The target is a CENP-V/GFA domain-containing protein from Alphaproteobacteria, possibly a single domain of a longer chain.

Target sequence: MPTYRGSCHCGAVTFSLVSDIEELTTCDCSLCRQKNALMTKVHESALTVESGEDLLSIYEWNTHRAKHFFCSRCGIYVFHRKRAAPDHFGVNVFCLEDFDPATVPVRATEGAGMSVVDRDARRQWRGPREIG

Starting binder, a 64-residue minibinder: GYDRKFLDRYPRDHGQNHPDVKYVEIYKVYDKKDKETKELYVYYDANGNVLAEILPSKDDDDGQ

Predicted complex (target, then binder):
């Protein structure tokens, strides 16, 4: 089973992943439509944070079941702890060195079905909440 | 119906953009069809009316 090296864009967060990477997933929930990532599911024992753990921030929303990790320095989404399988991570394969996602099949998941959403909603960026 | 145990209540996040949703409650339930314990999500409006009950699949969605 190969070992991949991964990082955020600025390199402050690094990790290793032991996986055959046989499937990638997408999700259509409102967060996942914005994060621009392809994920692979691994058991938590397969993922090791090598450096920069103190720079990881966690985001939770809606049901607060999934835990989304991103680099606090550069904003890159690296992995999340999964909602339905909390002993598993989804890993952003675009963070991996020497991995070609075109070689692995992609399956769409139905993340939007886990919430009540307005699919026609348009979001306006409003800047920071408080300026001044 | 389900025998259900209340687990959590969360107010609507900004990322939950449906205008009528005010909060979600999460219950522990036993699904007799699948013979396993699951979570049930119940979405409410401002008046406490149930907008939806969602028994989430075990699919590999990236999650909420």
């Amino acid at each position: 089973m190969p070992t991949y090296r991964g990082s955020c864009h600025c390199g402050a967060v690094t990790f290793s992943l032991v996986s055959d990477i046989e499937e990638l997933t997408t999700c259509d929930c409102s967060l996942c439509r914005q994060k621009n990532a392809l994920m692979t599911k691994v058991h938590e024992s397969a993922l090791t944070v090598e450096s920069g753990e103190d720079l990881l921030s966690i985001y939770e929303w809606n049901t607060h079941r999934a835990k989304h990790f991103f680099c606090s320095r550069c904003g890159i989404y690296v992995f999340h702890r999964k909602r339905a399988a909390p002993d598993h991570f989804g890993v952003n394969v675009f963070c991996l060195e020497d991995f070609d996602p075109a070689t692995v099949p992609v399956r769409a998941t139905e993340g939007a079905g886990m919430s009540v959403v307005d699919r026609d909603a348009r979001r306006q960026w409003r800047g920071p909440r408080e300026i001044g | 119906g389900y025998d259900r145990k209340f687990l959590d209540r969360y107010p609507r996040d900004h990322g939950q953009n449906h205008p009528d949703v005010k909060y979600v409650e999460i219950y522990k339930v036993y699904d007799k069809k699948d013979k396993e314990t699951k979570e049930l999500y119940v979405y409410y409006d401002a008046n406490g009316n149930v907008l939806a009950e969602i028994l989430p699949s075990k699919d590999d969605d990236d999650g909420q």

The site takes in the target's W61–A66 loop, a basic patch at K82 and R83, the stretch from R107 to D118 and a cysteine-rich region around C27.

Every structure and binding outcome here is predicted from modeled complexes, not measured. Each design is made from and compared with the incumbent, the best binder so far, which at first is the starting one.

## Design 1

Is Q16R/Y41Q/A52M likely to make the binder stickier toward the target? No, it is predicted to be far less sticky, and no reliable complex emerges. Binder Y41 rests against target T63, R83 and M114, whereas positions 16 and 52 only graze the target. Polar glutamine may replace that packing poorly, though the changes cannot be separated.

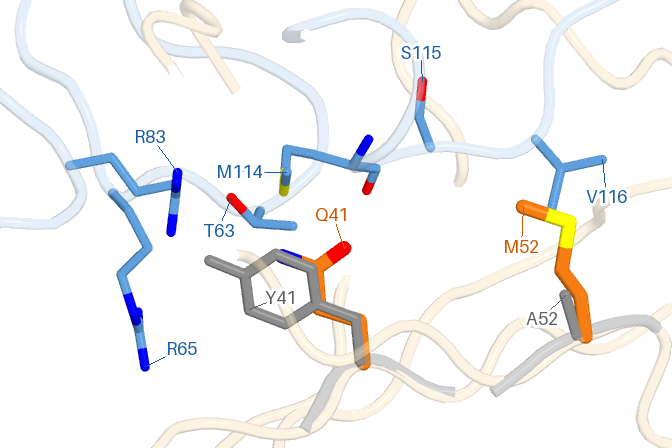
Y41Q/A52M laid onto the incumbent's pose near target T63, R83 and M114, with old side chains gray, new ones orange and target residues blue. Only one of the repeated predictions is pictured each time, with dashes for its possible hydrogen bonds; the description keeps to bonds found in a majority of the models.

## Design 2

Is Y10L/P56N/K58I worth synthesizing for tighter binding? No, it is expected to bind far worse, with no dependable pose. Binder Y10 lies against target T63 and H64, and binder P56 against target R83 and M114, while K58 contributes little contact. Losing an aromatic face and a loop-stiffening proline could both matter.

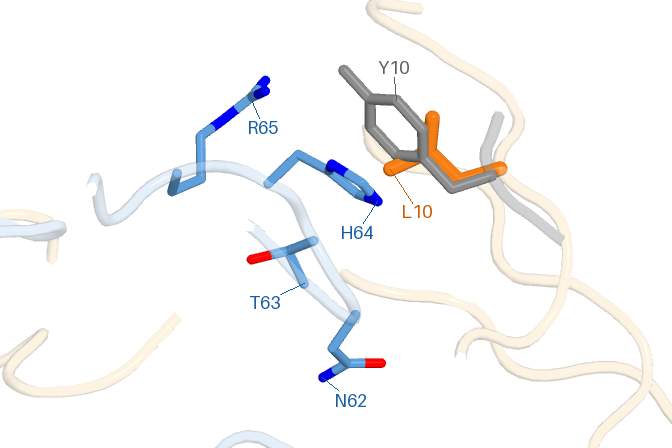
Y10L laid onto the incumbent's pose beside target T63 and H64.

## Design 3

Is it true that Q16S/Y41F/Q64N would impair recognition? True, the predicted loss is large and the binder's placement uncertain. Binder Q64 nestles among target C29, W61 and M114, hydrogen-bonding to N62, S115 and the G111 backbone. Asparagine, a carbon shorter, may not reach those partners, although the binder also loses Y41's hydroxyl and Q16's faint contact.

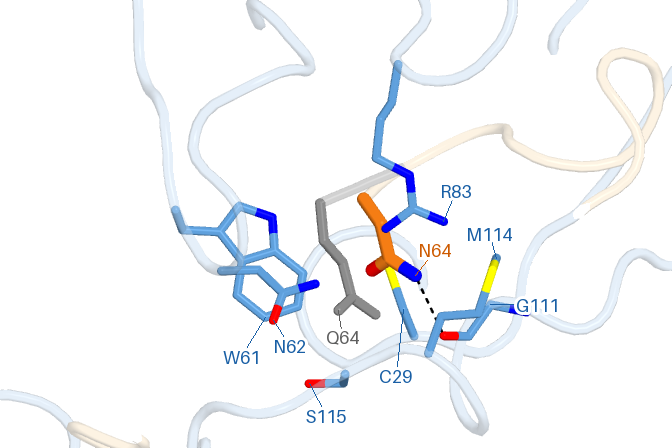
Q64N among target W61, N62, G111 and S115.

## Design 4

Before I26Y/E39D/Y41L goes on the order sheet, does it hurt binding? Yes, predicted binding suffers. Binder Y26 covers target T63 and R65 as isoleucine does. The shorter binder D39 trades a salt bridge with target R65 for one with R83, and binder L41 keeps target T63 but leaves R83 and M114. Thinner packing may explain the drop.

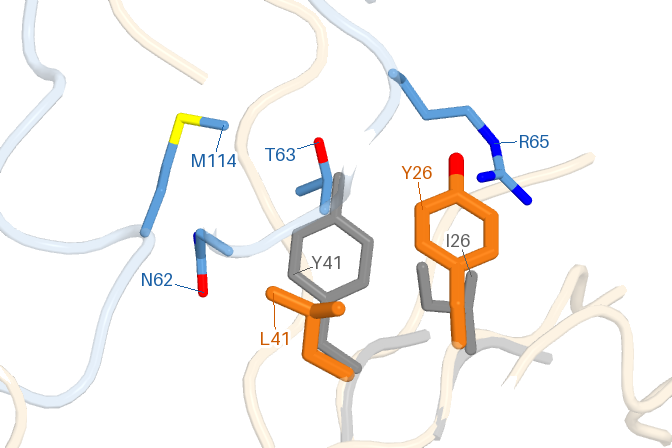
Y41L/I26Y near target T63, R65 and M114, with the old binder laid onto the new pose.

## Design 5

Is it correct that D8N/H18N/E39A outperforms the incumbent? Incorrect; it is computed to fall far short, with no trustworthy pose. Binder D8 and E39 both pair with target R65, so neutralizing them removes that arginine's charged partners. Binder H18 also gives up the ring that lies along target V116, V117 and D118.

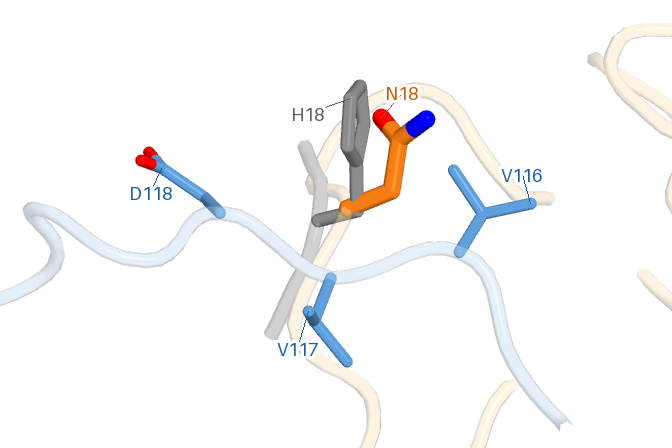
H18N laid onto the incumbent's pose beside target V116, V117 and D118.

## Design 6

Should G15V/Q16N/N17G make the binder stickier? No, it is expected to be far less sticky, and modeling settles on no complex. The binder's G15 backbone hydrogen-bonds to target S30, while Q16 and N17 do little at the interface. Branched valine and a relocated glycine may reshape this loop, but the contacts alone do not explain so large a loss.

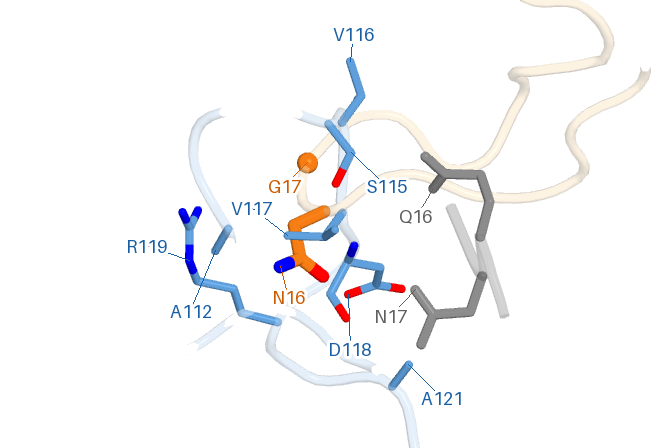
Q16N/N17G laid onto the incumbent's pose near target V116, V117 and D118.

## Design 7

Is Q16D/E39D/G63W worth making? No, it is predicted to bind worse. Binder D16 gains hydrogen bonds to target S30, and binder W63 spreads over target T25, C27, M39 and H80. However, the pose shifts, and binder D39, D59 and D62 lose their salt bridges to target R65, R107 and K82, respectively. The bulky indole may gain its surface by displacing its neighbors.

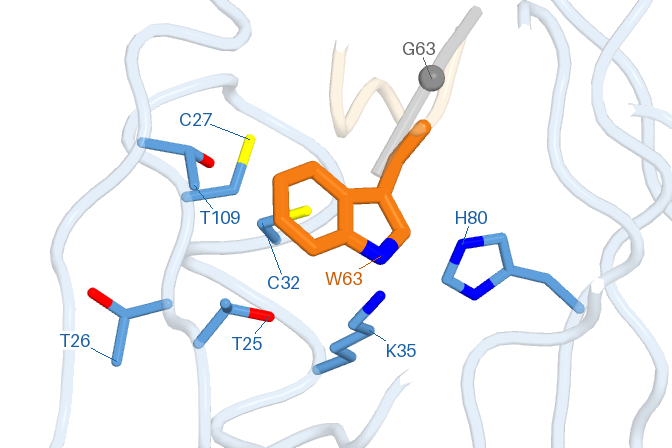
G63W near target T25, C27 and H80, with the old binder laid onto the new pose.

## Design 8

Would E39D/Y43F/D62E impair recognition? Yes, severely in the prediction, which yields no credible pose. Phenylalanine lacks the hydroxyl of binder Y43, a hydrogen-bond partner for target N62 and the M114 backbone. The other changes keep their charge but alter the binder's reach toward target R65 and K82. Any of them could contribute.

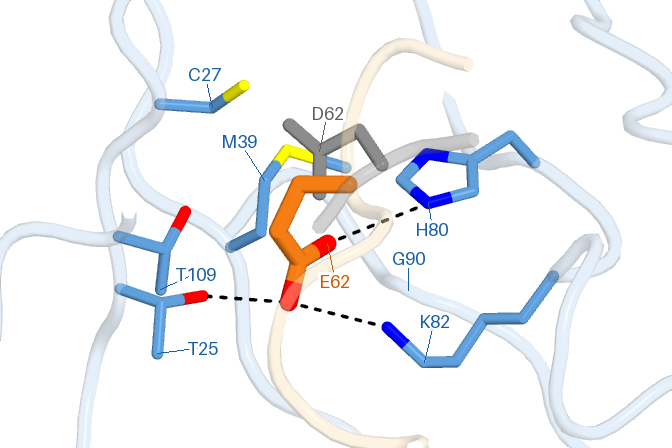
D62E near target C27, H80 and K82.

## Design 9

Does Y10L/D62L/Q64W hurt binding? Yes, predicted binding suffers badly and the docking is unresolved. Leucine cannot reproduce binder D62's salt bridge with target K82, and tryptophan probably fits poorly where binder Q64's amide bonds to target N62 and S115. Binder Y10's ring is also gone from target T63 and H64.

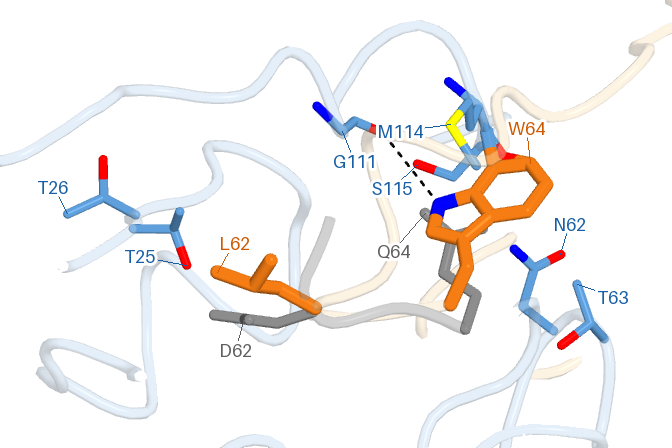
Q64W/D62L near target T25, N62, M114 and S115.

## Design 10

Does P56S/D61E/Q64M outperform the incumbent? No, it is predicted to underperform by a wide margin, without a convincing pose. Methionine approximates binder Q64's size but lacks its hydrogen-bonding amide. Serine removes the binder's proline ring from target R83 and M114, and glutamate lengthens the acid paired with that same arginine.

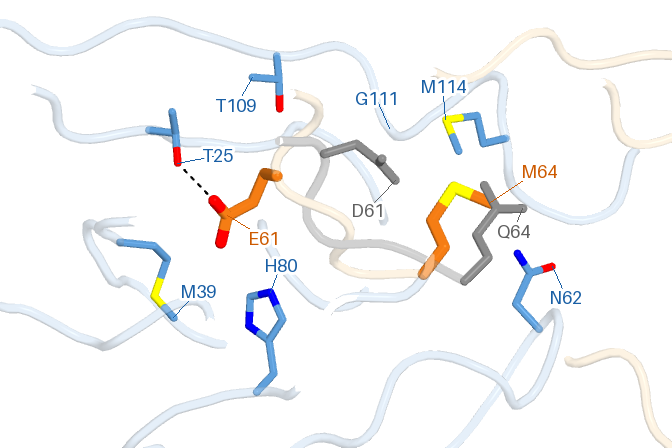
Q64M/D61E near target N62, H80, G111 and M114.

## Design 11

Is Q16D/N17L/D62E likely to make the binder stickier? Yes, it is predicted to be stickier, and it becomes the incumbent. Binder D16 turns a glancing contact into hydrogen bonds with target S30 and the D118 backbone, plus a salt bridge with R123. Binder L17 lays a nonpolar side chain on target W61 and N62, where asparagine makes no lasting contact. Binder E62 gives up target K82 but reaches T25 and T109.

These gains apparently outweigh binder H18's lost packing on target V117 and D118. Q16D and D62E each appear in an earlier losing design, so their company matters, and no single change can take the credit.

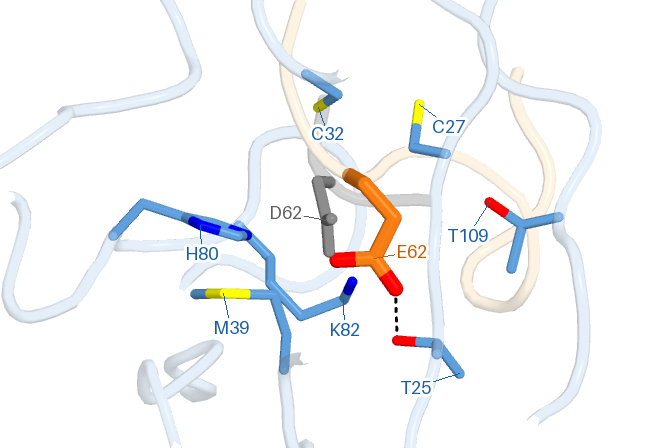
D62E among target T25, C27, H80 and T109.

## Design 12

Is H18N/V21L/D60Q worth synthesizing? No, it is expected to bind far worse than the new incumbent, and no pose is reliable. Binder H18 and V21 both press on target V116, so shrinking one and enlarging the other may spoil a shared fit. Binder D60, which now touches target M114, loses its charge.

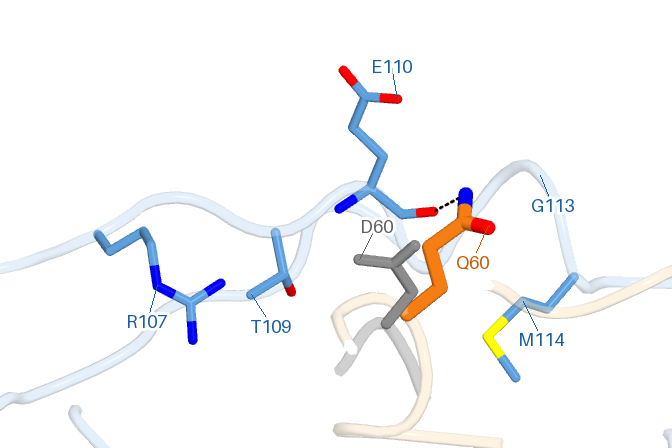
D60Q near target R107, E110 and M114.

## Design 13

Is it true that L7Y/V24T/E39W would impair recognition? True, predicted recognition falls sharply, leaving no well-defined complex. Binder L7 and V24 only skim the target's N62–R65 stretch, but binder E39 forms a salt bridge with target R65. Tryptophan replaces that charge with bulk, a plausible cause.

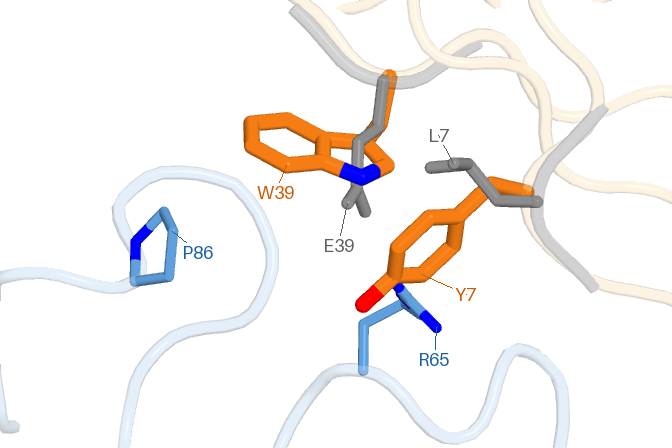
E39W/L7Y laid onto the incumbent's pose near target R65 and P86.

## Design 14

Before ordering L7F/Y10F/Y43P, should one expect it to hurt binding? Yes, the computed loss is large, with no settled pose. Proline removes binder Y43's hydrogen bonds to target N62 and S115 and its packing on V116, and may disrupt the binder's strand. The other changes look milder: binder F10 retains a ring, and position 7 is peripheral.

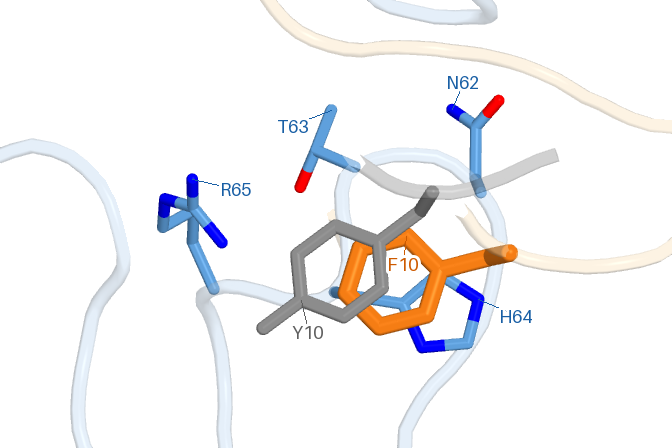
Y10F beside target T63 and H64.

## Design 15

Is it correct that G15A/Y41L/D60Q outperforms the incumbent? Correct; it is predicted to bind better and becomes the incumbent. Binder Q60 keeps target M114, adds packing on G111 and makes backbone-mediated hydrogen bonds with R83 and E110. A neutral amide may suit this spot because it can donate hydrogen bonds, as aspartate's side chain cannot.

Binder L41 sits on target T63 and M114, where tyrosine now contacts T63, R65 and R83. Binder position 15 makes no lasting contact as either glycine or alanine. Y41L and D60Q both occur in losing designs too, so the gain belongs to the combination.

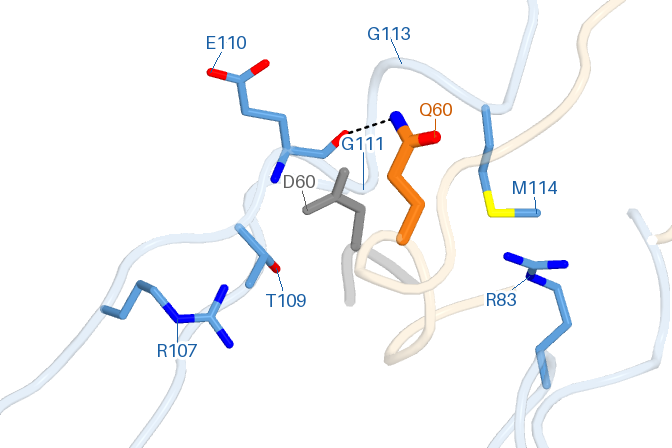
D60Q among target R83, E110, G111 and M114.

## Design 16

Is D8A/L17Q/E62S likely to make the binder stickier? No, it is predicted to be far less sticky, though it still docks. Binder A8 loses the salt bridge to target R65, and binder Q17 trades packing on target W61 and N62 for a hydrogen bond to N62. Binder S62 leaves target T25, C27, H80 and K35 for G111 and M114, while binder Q60 loses target E110 and G111. The new polar contacts seem a poor exchange.

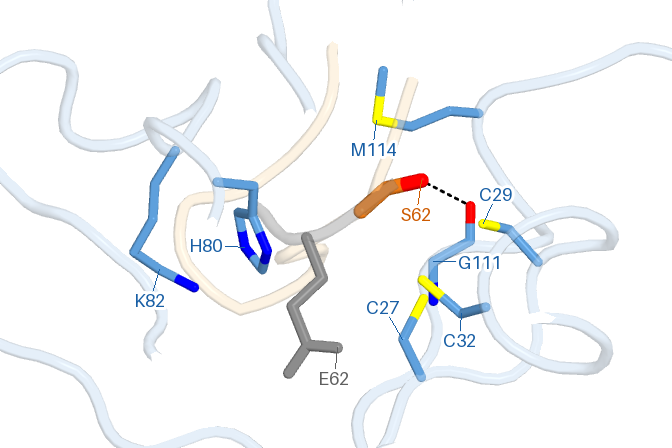
E62S near target C27, H80, G111 and M114.

## What the target wants

The overall best is design 15, which carries Q16D/N17L/D62E and G15A/Y41L/D60Q. It is predicted to bind far better than the start, with a confidently modeled interface.

Final binder: GYDRKFLDRYPRDHADLHPDVKYVEIYKVYDKKDKETKELLVYYDANGNVLAEILPSKDQDEGQ

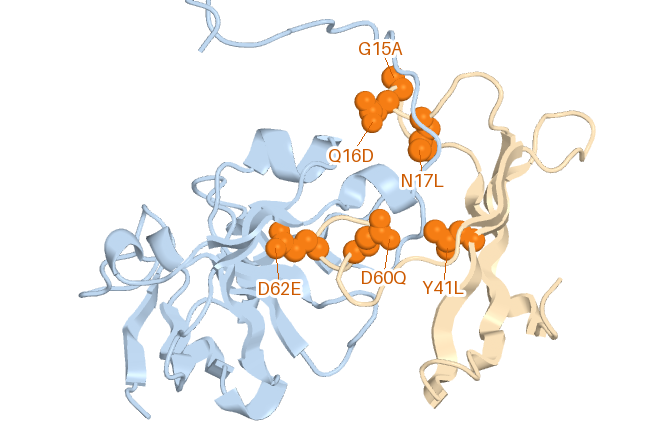
The whole final complex, with the target pale blue, the binder pale orange and side chains that differ from the start as orange spheres.

Because the changes come in groups, individual preferences are inferences. On the binder's strands, the predictions favor acids at 8 and 39 for target R65, with glutamate's reach at 39. They favor binder Y10 against target T63 and H64, leucine or tyrosine at 41 over target T63, and binder Y43 with its hydroxyl toward target N62. In the binder's first contact loop, they favor a small residue at 15, D16 for target S30, nonpolar L17 on target W61 and H18 along target V116.

In the binder's tail, the predictions favor P56 on target R83 and M114, an amide at 60 near target E110, a long acid at 62 for target T25 and K35, glycine at 63, and Q64 bonding to target N62 and S115. They argue against removing target R65's acidic partners, adding bulk at binder position 63, or replacing binder Y10, H18, Y43, P56 or Q64, even with close chemical relatives.